# Editing a nanobody against a Faecalicoccus winged helix-turn-helix protein

The target is a winged helix-turn-helix domain-containing protein from Faecalicoccus, possibly just one domain of it.

Target sequence: MTQATKLLEYLKEHGAITEKQALSYLKIKRLSARIHDLRELGYEIETVYKTGENEYGKHRYVDKYRLKGEYK

Starting nanobody (VHH), 121 residues: QVQLVESGGGLVQAGGSLRLSCAASGFTSSLAALYWYRQAPGKEREWVAAIDLVGGRTRYADSVKGRFTISRDNAKNTVYLQMNSLKPEDTAVYYCNVLLAANDESLSRYWGQGTQVTVSA

A model of the two together, with the target as the first chain:
């Protein structure tokens, strides 16, 4: 089973995934690349951001990826 | 090896209908999407419609919405494009294309040889 297939199955079951979950549960090291692959296959996946602050000011960080729409 | 064979093209008058077929073979249970593209003489190839082979979700280019319908027959591993209310601007070679998640960290894209559709005024 490929990483893209495992990722899609997880998203269908749980609705969303973080980088920590993808690495820990699915052994996916490059989640953003696999999300890109699913988007190319036609899946609507939202990037959810959160705001953080570092020595250079405020920045947006990826919080999680969420599967949108009705996929069964 | 992956093979895509298009059929169903031909000559039709404006307002008529045609049904294109794409017979796909040579890949196992993989996450995949199947596409129809078209290319008119002197123009760039353009996307027309898509269907996810696992989930069955369909998508269409704005220029064909309401006129074209993509569907599939899982038993025959065949995808169809029903084209209604055809216009001369739909004249093109129509290509079947599949995008596969067959490799662990990449997608693979395969093309058919195309079928000609000609719509006369």
């Amino acid at each position: 089973m490929t990483q893209a297939t495992k990722l899609l199955e997880y998203l269908k079951e749980h609705g969303a995934i973080t980088e920590k979950q993808a690495l820990s549960y699915l052994k996916i090291k490059r989640l953003s690349a696999r999300i890109h692959d699913l988007r190319e296959l036609g899946y609507e996946i939202e990037t959810v951001y959160k705001t953080g602050e570092n020595e250079y000011g405020k920045h947006r960080y990826v919080d999680k990826y969420r599967l949108k729409g009705e996929y069964k | 090896q992956v093979q895509l064979v298009e059929s169903g093209g031909g000559l039709v008058q404006a307002g008529g209908s045609l049904r294109l077929s794409c017979a796909a073979s040579g890949f196992t249970s993989s996450l995949a999407a199947l596409y129809w593209y078209r290319q008119a003489p002197g123009k760039e190839r353009e996307w027309v419609a898509a269907i996810d082979l696992v989930g069955g979700r369909t998508r269409y280019a704005d220029s064909v919405k309401g006129r074209f319908t993509i569907s599939r027959d899982n038993a025959k591993n065949t995808v169809y494009l029903q084209m209604n209310s055809l216009k001369p601007e739909d004249t093109a070679v129509y290509y079947c294309n599949v995008l596969l998640a067959a490799n662990d960290e990449s997608l693979s894209r395969y093309w058919g040889q195309g079928t000609q559709v000609t719509v006369s005024a």

The site combines a hydrophobic patch (target A4, L8, L41 and Y43) with polar neighbours, including Q3, R34, D37 and E40. Numbering is sequential along each chain, and all edits are in the binder. All structures here are model-generated, and the binding effects are predicted from them rather than measured.

## G to I at position 55, A to D at position 101

The predicted consequence of these edits is weakened binding. Originally, binder G55 grazes target Y43, and binder A101 grazes target T2, A4 and L41. The variant cannot be placed reliably, so contacts do not explain the loss. The starting design remains the current lead.

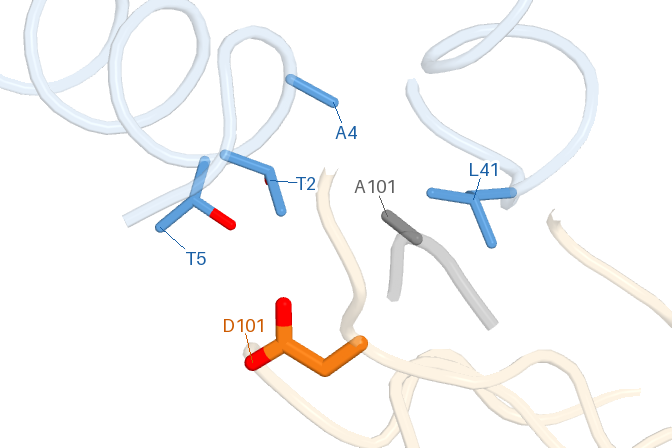
A to D at position 101, overlaid on the earlier pose, with the old side chain gray, the new orange, and target T2, A4, T5 and L41 blue. Only one of the repeated predictions is pictured each time, with dashes for its possible hydrogen bonds; some don't hold up in repeat predictions, and the text doesn't count them.

## L to I at position 99, A to D at position 101, N to S at position 103

The computed binding verdict is worse. In the current lead, L99 rests against target E40 and L41, while N103 brushes target T2. Isoleucine's branching may fit less well, but with three edits and an uncertain pose, this is conjecture. None is kept.

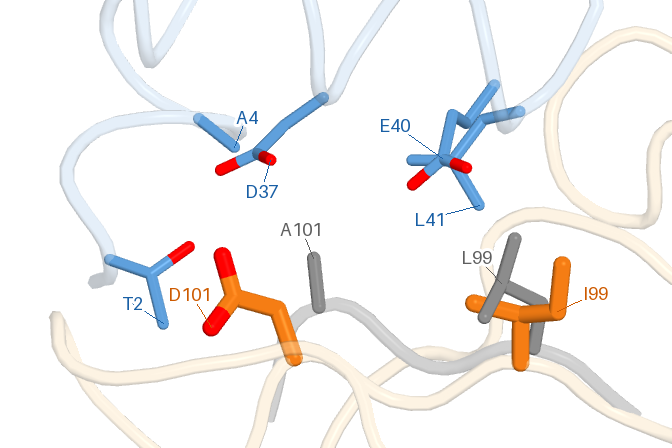
A to D at position 101 and L to I at position 99, overlaid on the earlier pose near target T2, E40 and L41.

## A to I at position 33, A to D at position 101, S to G at position 106

Our model suggests that these edits greatly enhance recognition of the target. Where alanine made glancing contact, binder D101 in CDR3 hydrogen-bonds to target T2 and T5, threonines well suited to a carboxylate. Binder I33 in CDR1 still meets target L41, with a larger hydrophobic side chain, and position 106 stays peripheral.

Binder D104 gains a backbone hydrogen bond to target R34 but loses one bond to target Q3. Binder Y35 loses its bond to target E40, and binder L31 leaves target A4. This design becomes the current lead. Since D101 also appears in both earlier losses, any benefit probably depends on its companions.

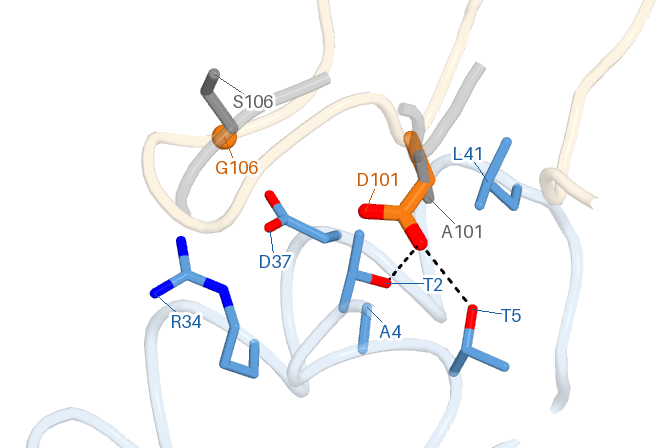
A to D at position 101 and S to G at position 106, with target T2, T5, R34 and D37.

## D to N at position 52, N to S at position 103

This pair is predicted to strengthen binding. In CDR2, binder D52 lay against target Y71, whereas N52 hydrogen-bonds to target E70 and the L41 backbone. An amide can donate bonds that aspartate cannot, and may relieve repulsion near E70. Binder S103 stays marginal, while binder R59 gains contact with target K72. Both edits carry forward.

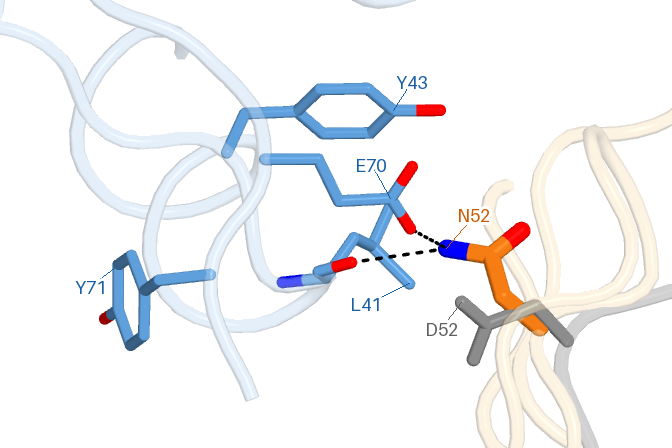
D to N at position 52, with target L41, Y43, E70 and Y71.

## R to Y at position 59, L to E at position 99

The expected consequence is much weaker binding. In the current lead, R59 contacts target K72 and L99 contacts target L41. No dependable pose emerges, though placing a charge against leucine is plausibly costly. Both edits are dropped.

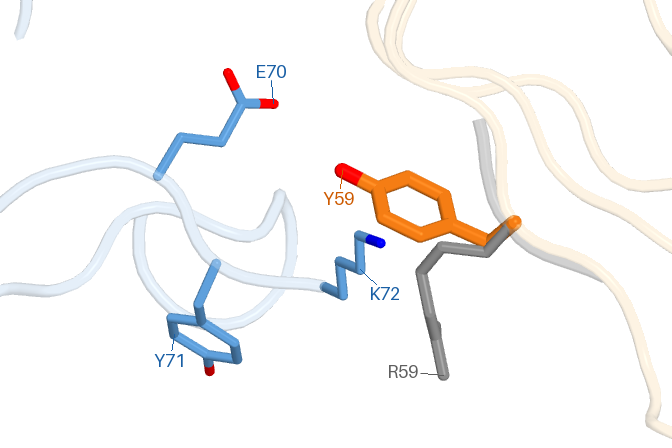
R to Y at position 59, overlaid on the earlier pose near target E70, Y71 and K72.

## A to M at position 32, D to V at position 101, L to H at position 107

Modelled binding worsens sharply, so the current lead stands. Valine cannot make binder D101's hydrogen bonds, and histidine may poorly replace binder L107 against target D37, E40 and L41. Methionine adds bulk near target L41. Without a reliable pose, these remain possibilities.

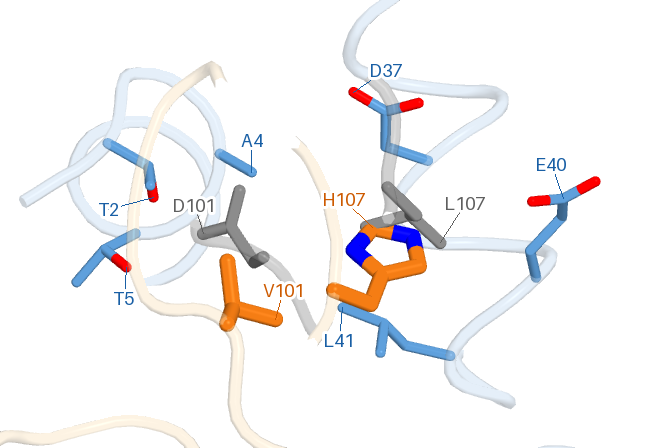
D to V at position 101 and L to H at position 107, with target T2, T5, D37 and L41.

## V to R at position 54, S to L at position 103, L to K at position 107

Our model suggests that this combination severely hinders recognition, and it is discarded. Binder V54 and S103 had little contact, so suspicion falls on position 107, although the pose is unresolved. Lysine might seem suited to target D37 and E40, but nonpolar packing may matter more there than charge.

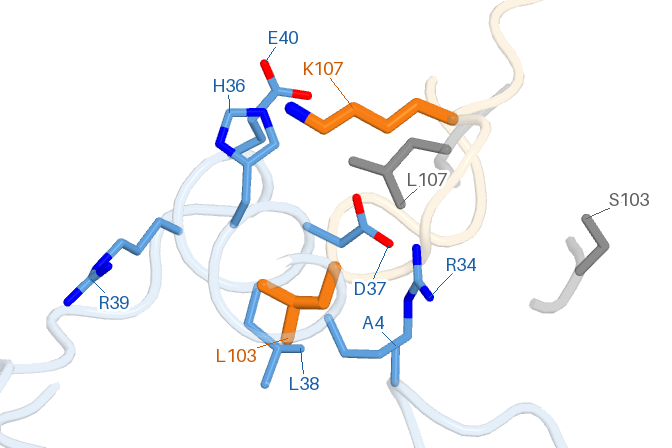
S to L at position 103 and L to K at position 107, overlaid on the earlier pose near target R34, D37 and E40.

## V to I at position 54, D to G at position 101

These edits are predicted to weaken binding greatly, and neither is kept. The binder's placement is uncertain. The edit at 54 is conservative and peripheral, so losing the side chain that bonds to target T2 and T5 seems the likelier cause.

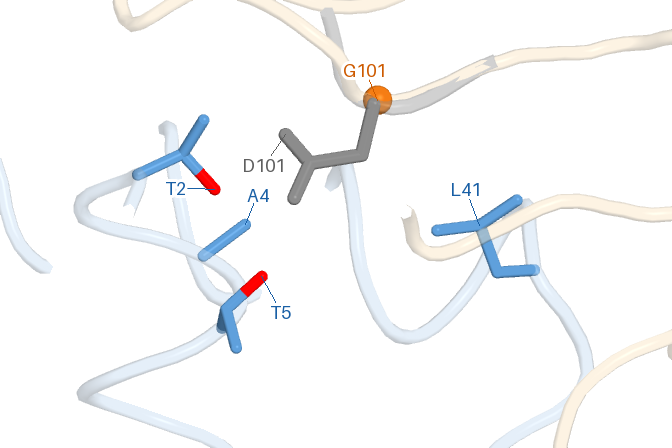
D to G at position 101, with target T2, A4, T5 and L41.

## L to N at position 31, D to E at position 101

The computed consequence is far weaker binding, leaving the current lead unchanged. No trustworthy pose is found. Asparagine probably cannot replace binder L31's hydrophobic contact with target L8 and L41. Glutamate preserves the charge at 101 but may overreach the target threonines.

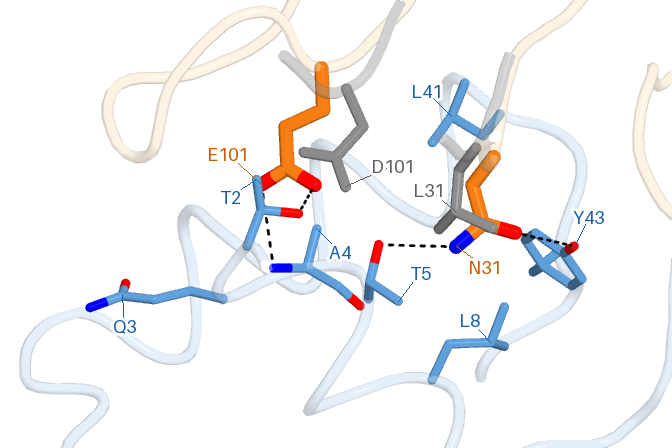
D to E at position 101 and L to N at position 31, with target T2, T5, L8 and L41.

## R to P at position 59, A to P at position 102, L to Y at position 107

The predicted binding verdict is much worse, and the edits are dropped. Prolines may distort the binder backbone near target K72 and T2, while tyrosine may crowd target D37, E40 and L41. The model offers no firm pose to check either idea.

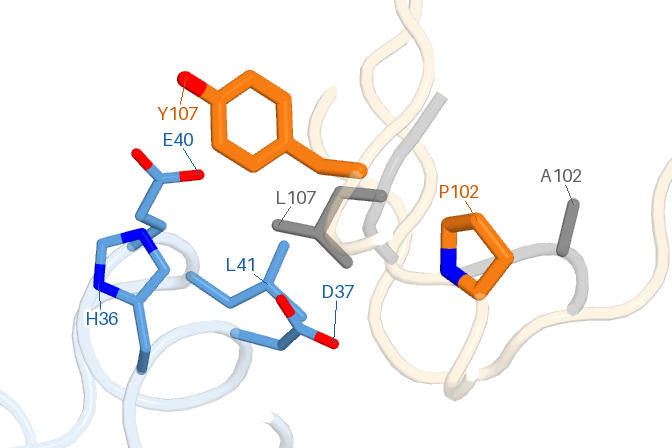
L to Y at position 107 and A to P at position 102, overlaid on the earlier pose near target D37, E40 and L41.

## G to I at position 55, R to S at position 57

Our model suggests that this pair enhances recognition. Binder G55 had no consistent contact, whereas I55 lies across target G42, Y43 and E70, plausibly burying more surface. Binder S57 keeps arginine's contact with target K72 but gives up E70 and Y71. Binder R59 and L99 also lose their packing.

This design becomes the current lead. I55 was part of a loss on the starting sequence, so its value probably depends on context.

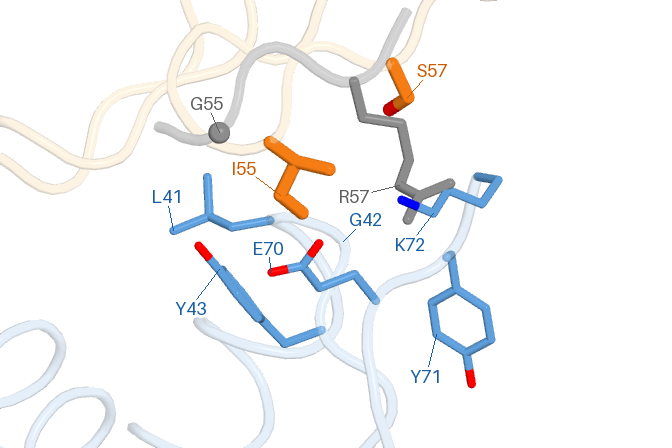
R to S at position 57 and G to I at position 55, with target G42, Y43, E70 and K72.

## L to Q at position 31, D to T at position 101, D to N at position 104

Together these edits are expected to weaken binding severely, and none is kept. They put a polar group at the position facing target L8 and L41, and remove the carboxylates near target T2, T5 and Q3. With no settled pose, their contributions are unclear.

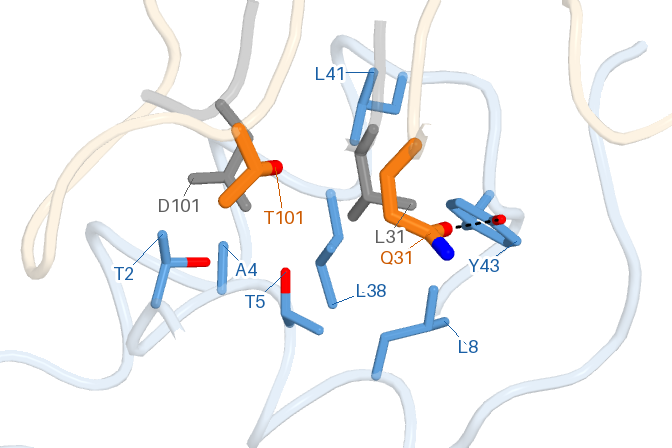
L to Q at position 31 and D to T at position 101, with target T2, T5, L8 and L41.

## V to I at position 54, L to F at position 99, L to F at position 107

The modelled consequence is a large loss of binding, so the current lead stays. Of the three binder residues replaced, only L107 packs closely, against target D37, E40 and L41. The new pose is uncertain, but rigid rings may fit badly despite being hydrophobic.

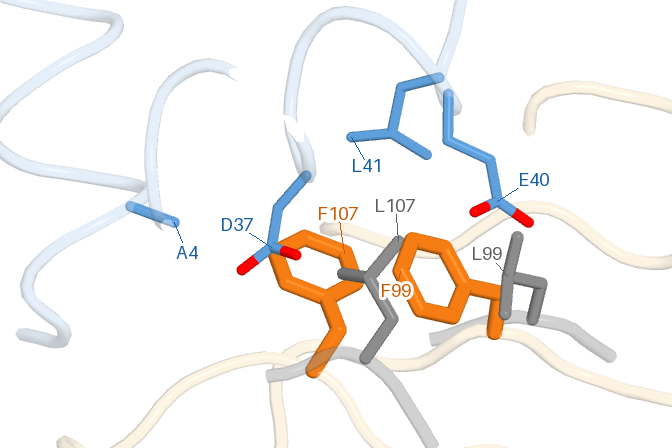
L to F at positions 107 and 99, with target A4, D37, E40 and L41.

## I to Y at position 55, D to T at position 104

Predicted binding is far worse, and both edits are set aside. Tyrosine may be too large beside target G42, Y43 and E70, and threonine may disturb binder D104's bonds to target Q3 and R34. No reliable pose distinguishes these explanations.

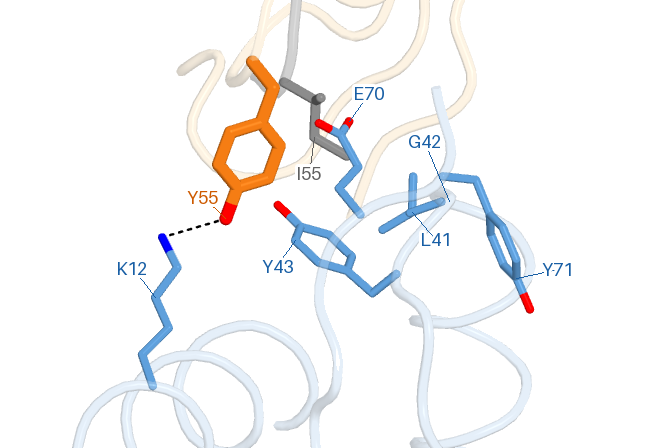
I to Y at position 55, with target G42, Y43, E70 and Y71.

## L to Y at position 31, I to S at position 33, S to R at position 57

Our model suggests that these edits strongly hinder recognition, so they are discarded. New polar contacts do form: binder Y31 bonds to target E9, binder S33 to the target L41 backbone, and binder R57 to the target G42 backbone, with a salt bridge to target E44.

However, position 31 leaves target L41, binder I55 loses target G42 and E70, and binder D104 loses target R34. The added bonds apparently cannot compensate.

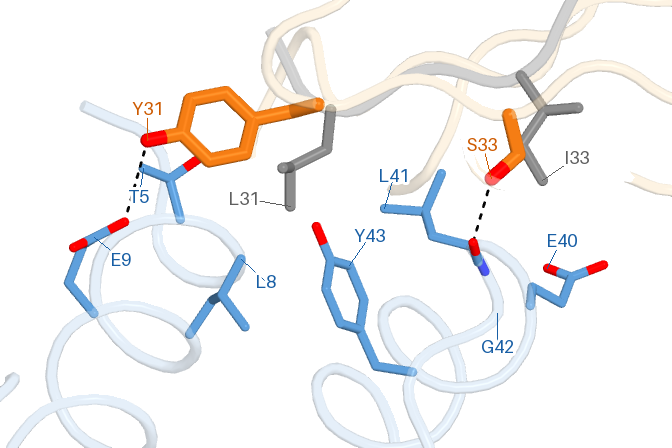
L to Y at position 31 and I to S at position 33, with target T5, L8, E9 and L41.

## V to D at position 54, S to I at position 57

This pair is predicted to leave binding about as it is. Binder D54 hydrogen-bonds to target Y43, which valine only skimmed, and binder I57 retains contact with target K72. Binder L31, R59 and L99 also gain contacts, so contacts alone do not explain the tie. The current lead is retained.

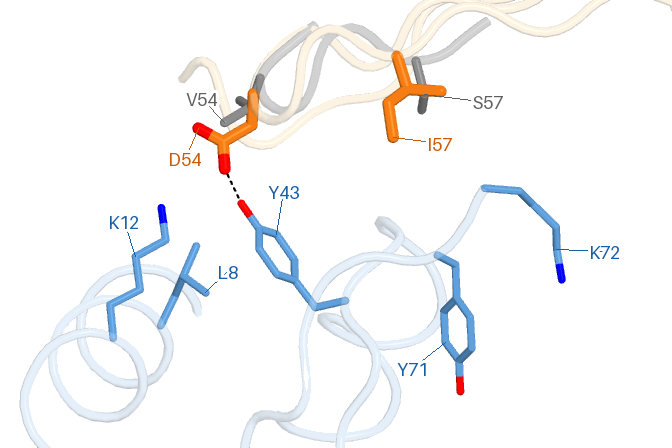
S to I at position 57 and V to D at position 54, with target Y43, Y71 and K72.

## What the predictions favor

The best design, with far better predicted binding than the start, carries I33, N52, I55, S57, D101, S103 and G106. Its interface is modelled with confidence.

Final sequence: QVQLVESGGGLVQAGGSLRLSCAASGFTSSLAILYWYRQAPGKEREWVAAINLVIGSTRYADSVKGRFTISRDNAKNTVYLQMNSLKPEDTAVYYCNVLLDASDEGLSRYWGQGTQVTVSA

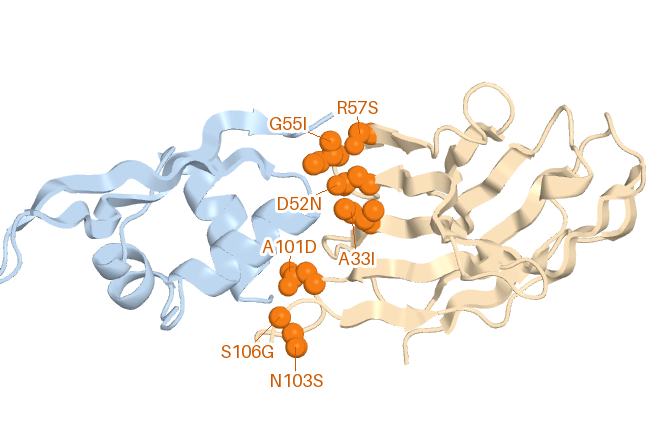
The whole final complex, with the target pale blue, the binder pale orange and side chains that differ from the start as orange spheres.

The predictions favor aliphatic side chains at binder positions 31, 33 and 107 around target L41, and at 55 against target G42, Y43 and E70. Around these sit hydrogen-bonding residues: an amide at 52 for the target L41 backbone, aspartate at 101 for target T2 and T5, and aspartate at 104 beside target Q3, its backbone bonding to target R34. Position 57 appears to tolerate serine or isoleucine.

The predictions disfavor designs with polar or aromatic replacements at 31 or 107, or any replacement of D101, even glutamate. Trading packing near target L41 for extra polar bonds also looks unfavorable. Because every design combines edits, each single-position preference remains an inference.